Fitting a nanobody to the end of a thermonuclease helix

How does a binder grip a surface where greasy side chains sit right beside charged ones? That is the problem posed by this site on a thermonuclease family protein from Bacillaceae. A helix and its neighboring loops present leucines, arginines, an aspartate and exposed backbone. Covering the leucines is favorable, but any polar group that loses its water along the way needs a new partner.

The target sequence is: MIRDNNVRSVFVTRVIDGDTFAGNLYLLSNEIQFHDQRFRLYGVDTPEHGEAGYNEATEFLRKVIEEKVVFAHIAGKDSFGRWLVHVHTEHSERSINDNLLLRGLAVPYEG

The starting nanobody is: QVQLQESGGGLVQAGGSLRLSCAASGNFNPSYPMGWYRQAPGKEREFVAAISINGLTDYADSVKGRFTISRDNAKNTVYLQMNSLKPEDTAVYYCASGYNKYWGQGTQVTVSS

Modelled complex:
Amino acid sequence: MIRDNNVRSVFVTRVIDGDTFAGNLYLLSNEIQFHDQRFRLYGVDTPEHGEAGYNEATEFLRKVIEEKVVFAHIAGKDSFGRWLVHVHTEHSERSINDNLLLRGLAVPYEG
Amino acid sequence: QVQLQESGGGLVQAGGSLRLSCAASGNFNPSYPMGWYRQAPGKEREFVAAISINGLTDYADSVKGRFTISRDNAKNTVYLQMNSLKPEDTAVYYCASGYNKYWGQGTQVTVSS
């Protein structure tokens, strides 16, 4: 269905936790930049700070995306102004969202 | 309530192959991903491979190209085909599912030089 439609480049500035990060969103062939945007990985829920698995999920996400350009398929925006996204790296067709679930670092979540 | 039973471990020479199996029984939810982890002596348990009900797979970098995970959904069974085995692959291999809620008891794989 969606191949490259609504896919945006994001430079990830900081991973906040296993399903949340901050970054700069690029539009219109990178001519327009939205700085300090917040992103939430759609469809997954990782442990909260202080819960078992928090560090593992956070470190996995940090190692894969922090300080890198990623490709975000935007699924929407939540009531807190975070972009709801499926995230891919340059070298993978499978989303990071799916990898978190496959590795048992997250559970499925509707949002 | 859910049980995971591994089989297929053993002793093999470097360069050889083994095939591990893990069958899920009980109130197992077929939509759970199934996967393999391993723990070598003196090391922490590490991810090896996982597969979803839809056939999506993920592998640790150390095993990509040598190990293949597959799944028989009708039997709730996951397989790990391990080729080109190295002494560094020596470990107890654990089956996991339920987003790492359920674990098997493990099967020993020993790769000799």

Residues are numbered sequentially along each chain, without an antibody numbering scheme. All structures and binding outcomes here are computed predictions about the interface, and none has been checked by experiment.

In the starting model, the binder's Pro33 in CDR1 and Ala50 in CDR2 rest against target Leu102. Target Arg103 forms a salt bridge with binder Asp58, lies against framework Phe47, and hydrogen bonds through its backbone to framework Tyr37 and CDR3 Asn100. Also in CDR3, Tyr99 covers target Leu101, Gly104, Val107 and Pro108. Each variant makes several swaps in the baseline, meaning the best binder so far, and is compared with it.

The first variant, p.Pro33Val/p.Leu56Tyr/p.Thr57Gln, is predicted to impair binding severely. In the baseline, Pro33 touches target Leu102, Leu56 skims target Arg94, Asp98 and Leu102, and the backbone of Thr57 hydrogen bonds to that arginine. The variant has no reliable bound arrangement, so its new contacts are unknown and no single swap can be blamed.

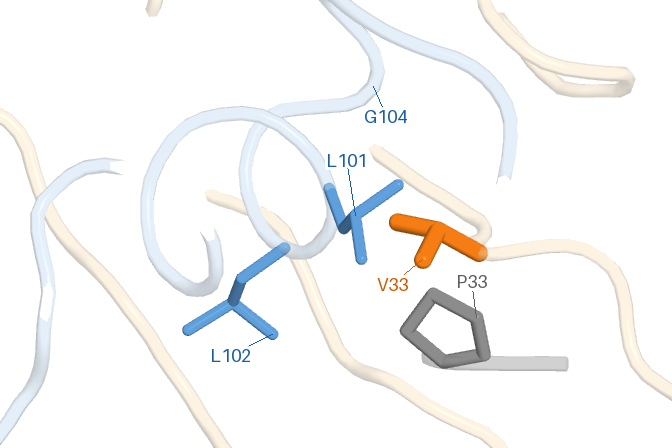
The p.Pro33Val swap beside target Leu101, Leu102 and Gly104, with the old side chain in gray, the new one in orange and target residues in blue. Throughout, dashed lines are the polar contacts of just the one model drawn; the description keeps to bonds found in a majority of the models.

With p.Leu56Ala/p.Asp58Glu/p.Tyr99Gly, predicted binding is much weaker. Glycine removes the ring that covers target Leu101, Val107 and Pro108, alanine shortens an already marginal contact, and glutamate lengthens the partner of target Arg103. Lost nonpolar surface may be part of why the binder cannot be placed with confidence.

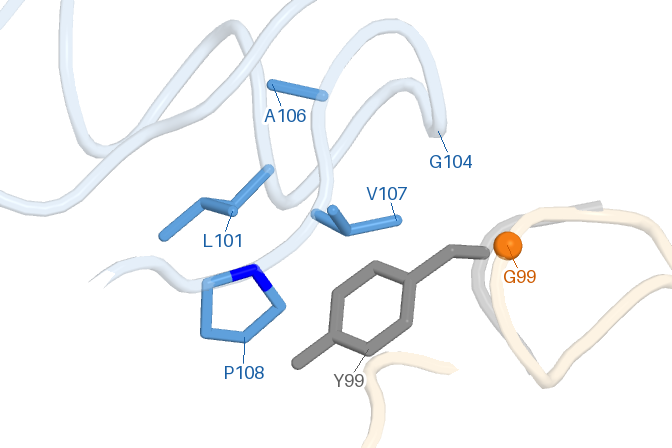
The p.Tyr99Gly swap, overlaid on the baseline pose near target Leu101, Val107 and Pro108.

Next, p.Ser52Ala/p.Thr57Leu/p.Asp58Asn is predicted to be highly deleterious, and no convincing complex emerges. Binder Ser52 only grazes target Leu102, and Thr57 bonds through its backbone, which leucine also has. That makes position 58 the natural suspect, since asparagine keeps aspartate's shape but lacks the charge that pairs with target Arg103.

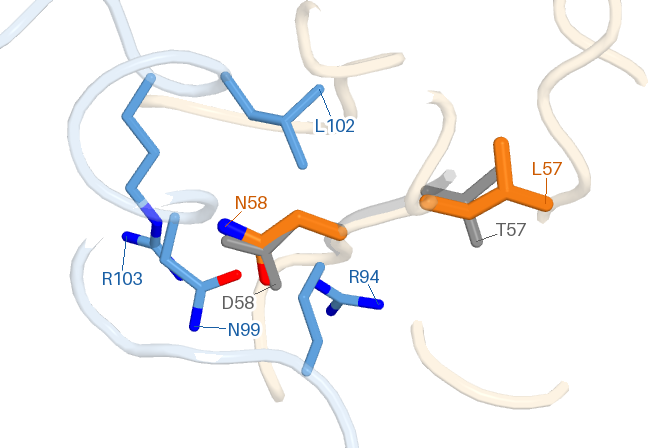
The p.Asp58Asn and p.Thr57Leu swaps on the baseline pose, with target Arg94, Asn99, Leu102 and Arg103.

For p.Pro33Leu/p.Ala50Phe/p.Asp58Glu, the modelled interaction gets far weaker. The compact Pro33 and Ala50 both meet target Leu102 in the baseline, and both grow here while the salt-bridging acid gets longer. Crowding is a plausible cause, though there is no dependable structure to confirm it.

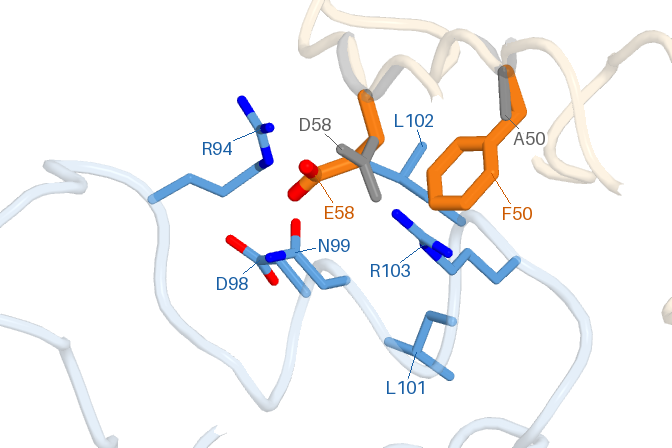
The p.Asp58Glu and p.Ala50Phe swaps on the baseline pose, near target Asn99, Leu102 and Arg103.

The variant p.Ser52Ala/p.Asp58Asn/p.Tyr59Ile is predicted to be very harmful, leaving the binder's position uncertain. Ser52 and Tyr59 make only glancing contact with target Leu102 and Arg103, respectively. The missing charge at 58 again offers an explanation, but p.Ser52Ala has accompanied it both times, so their effects cannot be separated.

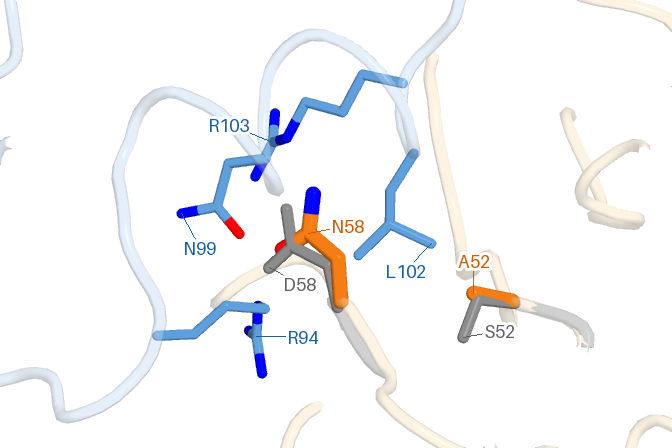
The p.Asp58Asn and p.Ser52Ala swaps superimposed on the baseline pose, with target Arg94, Asn99, Leu102 and Arg103.

Predicted binding is far weaker with p.Pro33Arg/p.Ile51Val/p.Tyr99Leu, which yields no trustworthy complex. Ile51 hardly reaches the target, so the other swaps look more consequential. Arginine brings a long, positive side chain toward target Leu102 and its positive neighbor Arg103, while leucine lacks the broad, flat face of binder Tyr99.

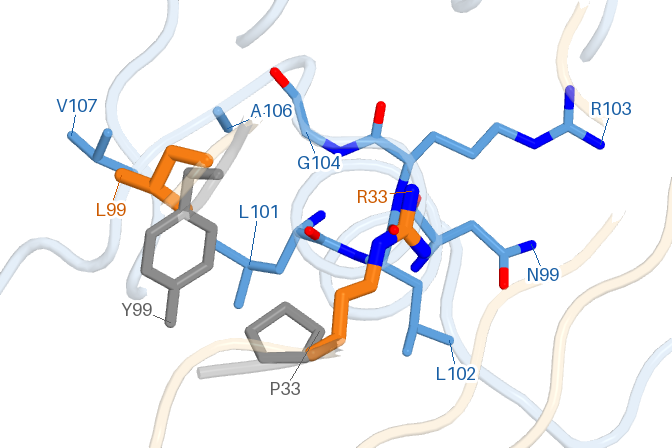
The p.Tyr99Leu and p.Pro33Arg swaps on the baseline pose, near target Leu101, Leu102, Arg103 and Val107.

The pair p.Pro33Phe/p.Tyr99Trp is predicted to impair binding greatly. Both swaps offer more nonpolar surface, at positions facing target Leu102 and Leu101, yet the binder finds no clear placement. Larger rings help only where they fit, and at least one of these may not.

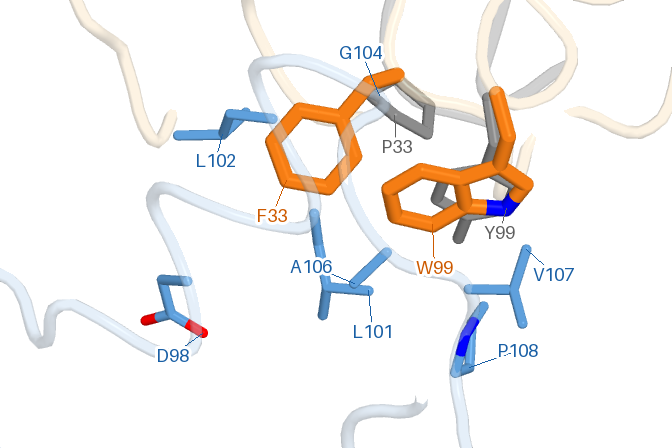
The p.Tyr99Trp and p.Pro33Phe swaps on the baseline pose, with target Leu101, Leu102, Val107 and Pro108.

With p.Pro33Tyr/p.Asp58Glu/p.Asn100His, the modelled interaction gets much weaker. The original residues engage consecutive target positions, Leu102, Arg103 and Gly104, where the helix ends. Every replacement is larger, which could upset a close fit, although the model is too uncertain to show new contacts.

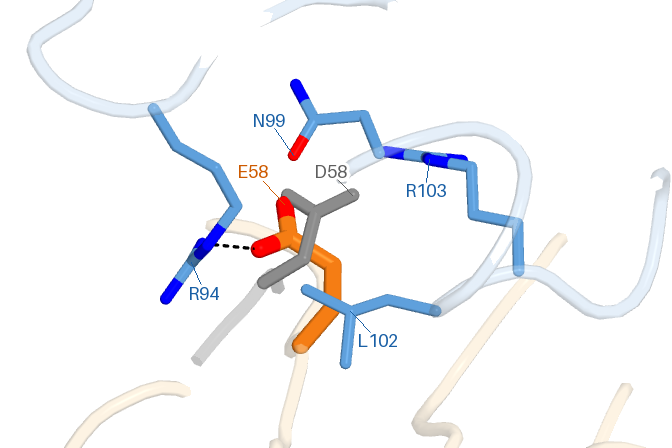
The p.Asp58Glu swap with target Arg94, Asn99, Leu102 and Arg103.

The combination p.Pro33Ala/p.Asp58Asn/p.Asn100Thr is predicted to be strongly deleterious and gives no credible bound structure. Added bulk is an unlikely explanation this time. The binder instead gives up proline's ring beside target Leu102, the charge facing Arg103 and the asparagine that bonds to that arginine's backbone. The starting design remains the baseline.

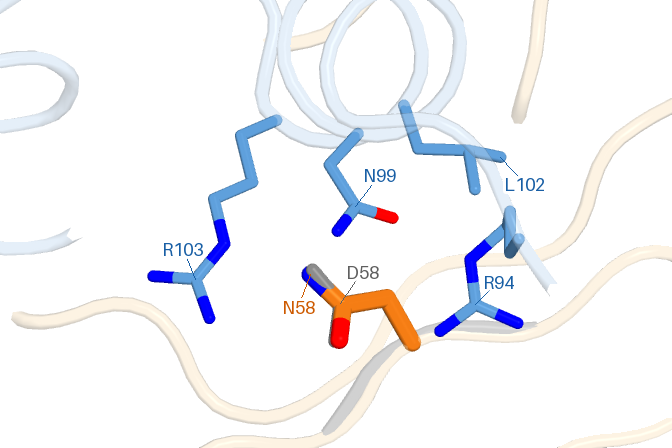
The p.Asp58Asn swap overlaid on the baseline pose, with target Arg94, Asn99, Leu102 and Arg103.

The pair p.Pro33Asn/p.Leu56Met is predicted to improve binding. Asn33 trades proline's packing against target Leu102 for a hydrogen bond to its backbone. Met56 settles against target Arg94, Asp98 and Leu102, which leucine only brushes, perhaps because an unbranched, flexible chain reaches farther. Binder Asp58 also gains contact with target Leu102. Either swap could be responsible, and both enter the new baseline.

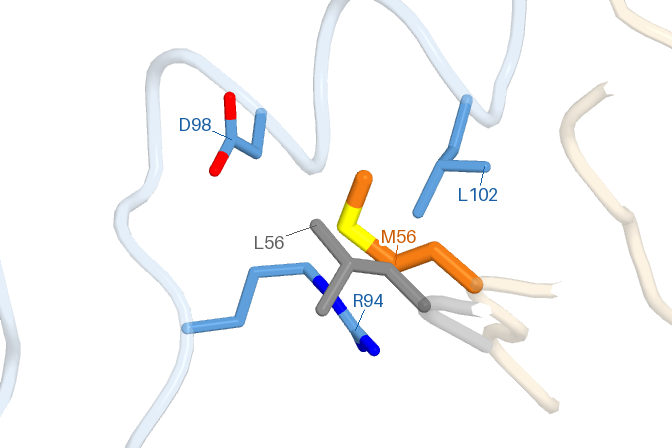
The p.Leu56Met swap with target Arg94, Asp98 and Leu102.

On that background, p.Ala50Val/p.Tyr59Lys/p.Tyr99Lys is predicted to be very harmful. Valine adds branching beside target Leu102, one lysine sits near the like charge of target Arg103, and the other replaces the ring on target Leu101, Val107 and Pro108. Each looks like a poor match, but without a reliable complex these remain inferences.

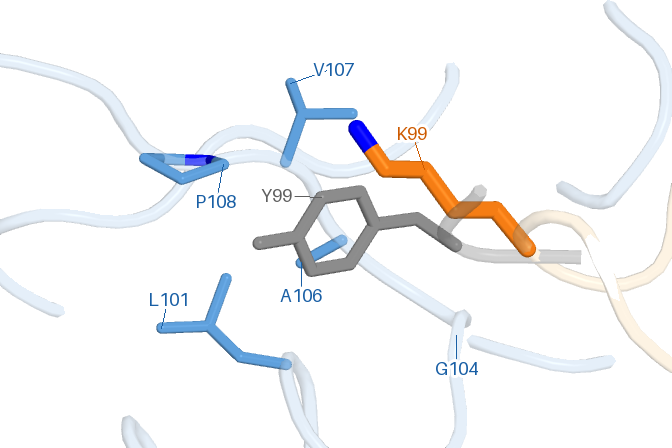
The p.Tyr99Lys swap near target Leu101, Val107 and Pro108.

For p.Asn33His/p.Ala50Val, predicted binding is much weaker, and the binder's placement is unresolved. Both positions address target Leu102 in the baseline. Histidine can form hydrogen bonds, but its ring may not reproduce asparagine's geometry, and valine may need more room than alanine leaves.

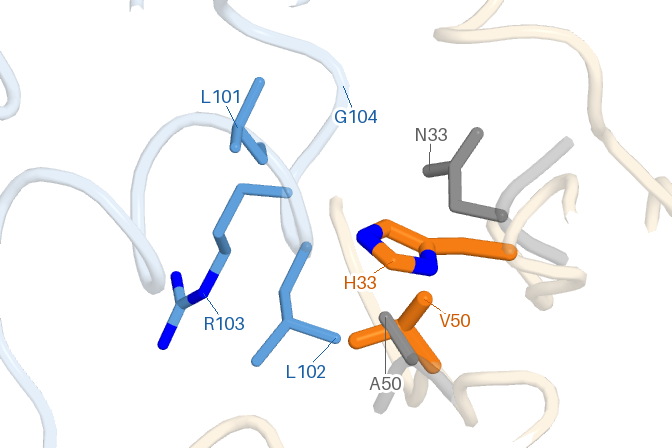
The p.Asn33His and p.Ala50Val swaps with target Leu101, Leu102, Arg103 and Gly104.

The variant p.Asn33Tyr/p.Tyr59Phe/p.Asn100Asp is predicted to impair binding sharply, with no well-defined complex. It replaces the asparagines that bond to the backbone of target Leu102 and Arg103, and removes a hydroxyl at the lightly engaged position 59. Tyrosine may be too large at 33, and a charged aspartate cannot donate a hydrogen bond to a backbone carbonyl as asparagine can.

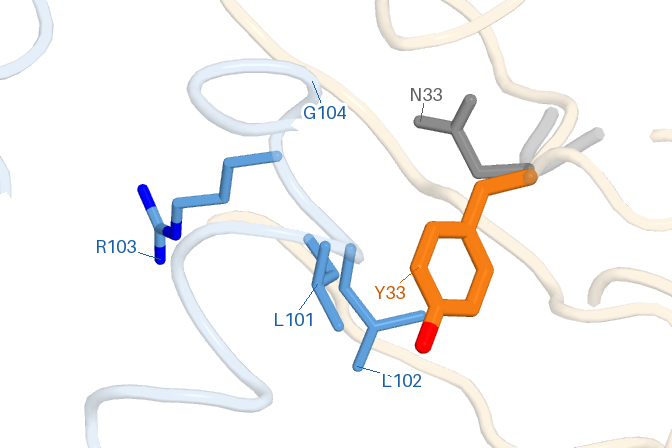
The p.Asn33Tyr swap with target Leu101, Leu102, Arg103 and Gly104.

With p.Ser31Arg/p.Asn54Asp/p.Met56Trp, the modelled interaction gets stronger. Asp54 forms a salt bridge with target Arg94, whereas asparagine has no lasting contact. Trp56 keeps methionine's partners and extends to target Asn99, suggesting that its broad ring suits this side of the helix. Position 31 has no consistent contact before or after.

The surrounding contacts shift too. Binder Asn33 moves its hydrogen bond to the backbone of target Leu101 while leaning on Leu102, and binder Asp61 pairs with target Lys63. Binder Thr57 loses its bond to target Arg94, and Asp58 its contact with target Leu102. The credit cannot be divided, and all three swaps are carried forward.

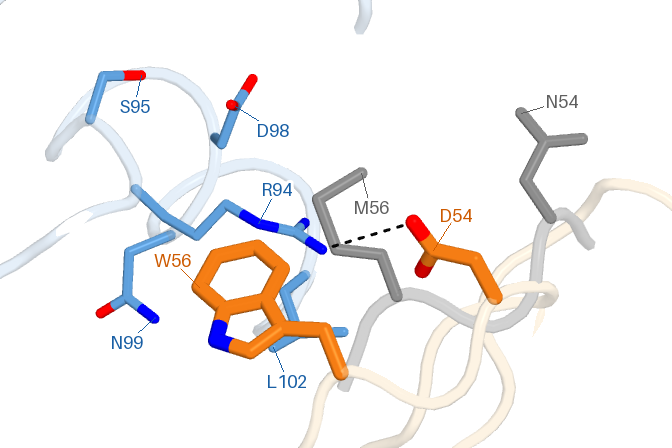
The p.Met56Trp and p.Asn54Asp swaps near target Arg94, Asp98, Asn99 and Leu102.

Next, p.Pro30Ser/p.Asn33Pro/p.Ile53Phe is predicted to be beneficial and becomes the baseline. The restored Pro33 rests on target Leu102 without asparagine's bond to Leu101, and binder Asn100 loses a hydrogen bond to the backbone of target Gly104. Positions 30 and 53 make no persistent target contact in either form. The contacts do not explain this gain, though a change in loop shape is possible.

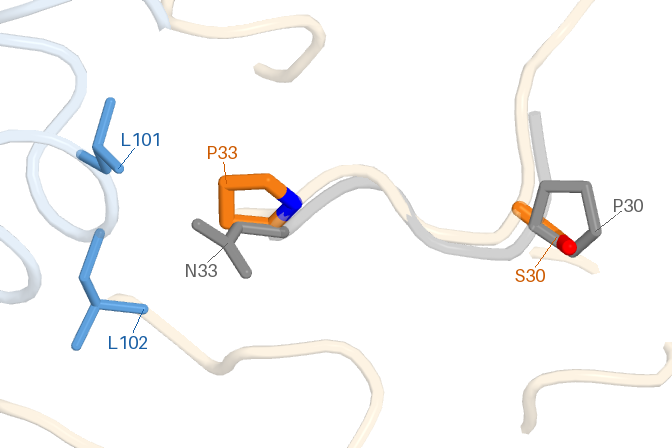
The p.Asn33Pro and p.Pro30Ser swaps with target Leu101 and Leu102.

For p.Ser52Asn/p.Trp56Leu/p.Tyr99Phe, predicted binding is far weaker. Asn52 sits more fully against target Leu102 than serine does, and Phe99 adds target Val107 to its contacts with Leu101 and Pro108. However, Leu56 keeps only target Arg94 and Leu102, giving up Asp98 and Asn99. Binder Asp54 also loses its salt bridge to target Arg94, and Asp58 its hydrogen bond to target Asn99. These CDR2 losses probably outweigh the added packing, and the swaps are dropped.

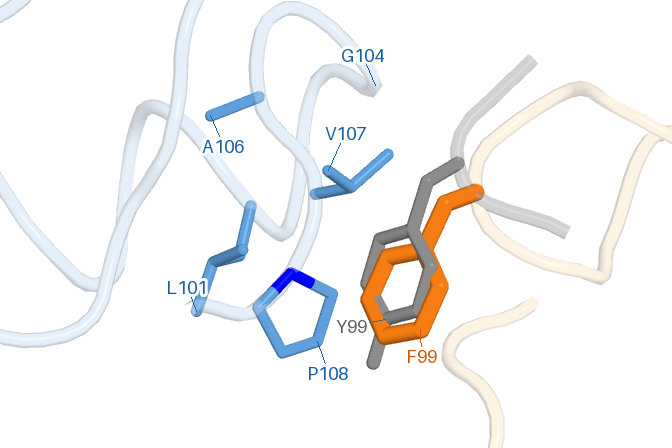
The p.Tyr99Phe swap near target Leu101, Val107 and Pro108.

The best design overall carries p.Pro30Ser/p.Ser31Arg/p.Ile53Phe/p.Asn54Asp/p.Leu56Trp relative to the start. Its predicted binding is far stronger than that of the starting nanobody, although confidence in the modelled interface is moderate.

Its sequence is: QVQLQESGGGLVQAGGSLRLSCAASGNFNSRYPMGWYRQAPGKEREFVAAISFDGWTDYADSVKGRFTISRDNAKNTVYLQMNSLKPEDTAVYYCASGYNKYWGQGTQVTVSS

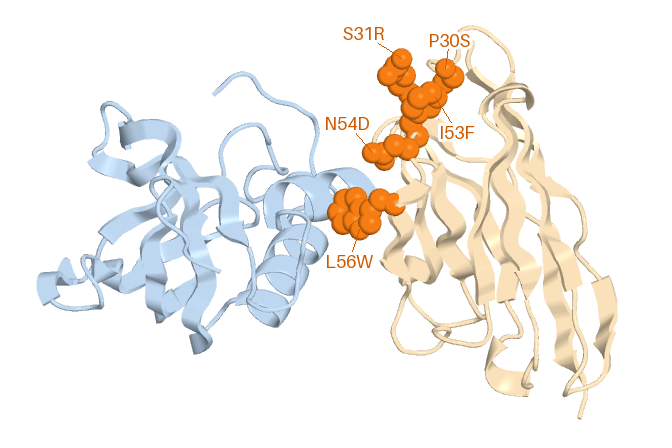
The whole final complex, with the target in pale blue, the binder in pale orange and side chains that differ from the start as orange spheres.

The predictions favor a binder that fits closely around target Leu102 and offers an acid to each nearby arginine. That means proline or asparagine at binder position 33, alanine at 50, Asp54 facing target Arg94, and Asp58 facing target Arg103. They favor aromatic surface on either side, with Trp56 along the helix and Tyr99 over target Leu101 and Pro108. Binder Asn100 and Tyr37 supply hydrogen bonds to the backbone of target Arg103, and Phe47 lies against that residue, though neither framework position is varied here.

The changes to avoid are bulk at 33 or 50, a longer or neutral side chain at 58, a smaller one in place of Trp56, and replacement of Tyr99 or Asn100. Each appears only alongside other swaps, so these are patterns across the predictions, with no single residue's effect isolated.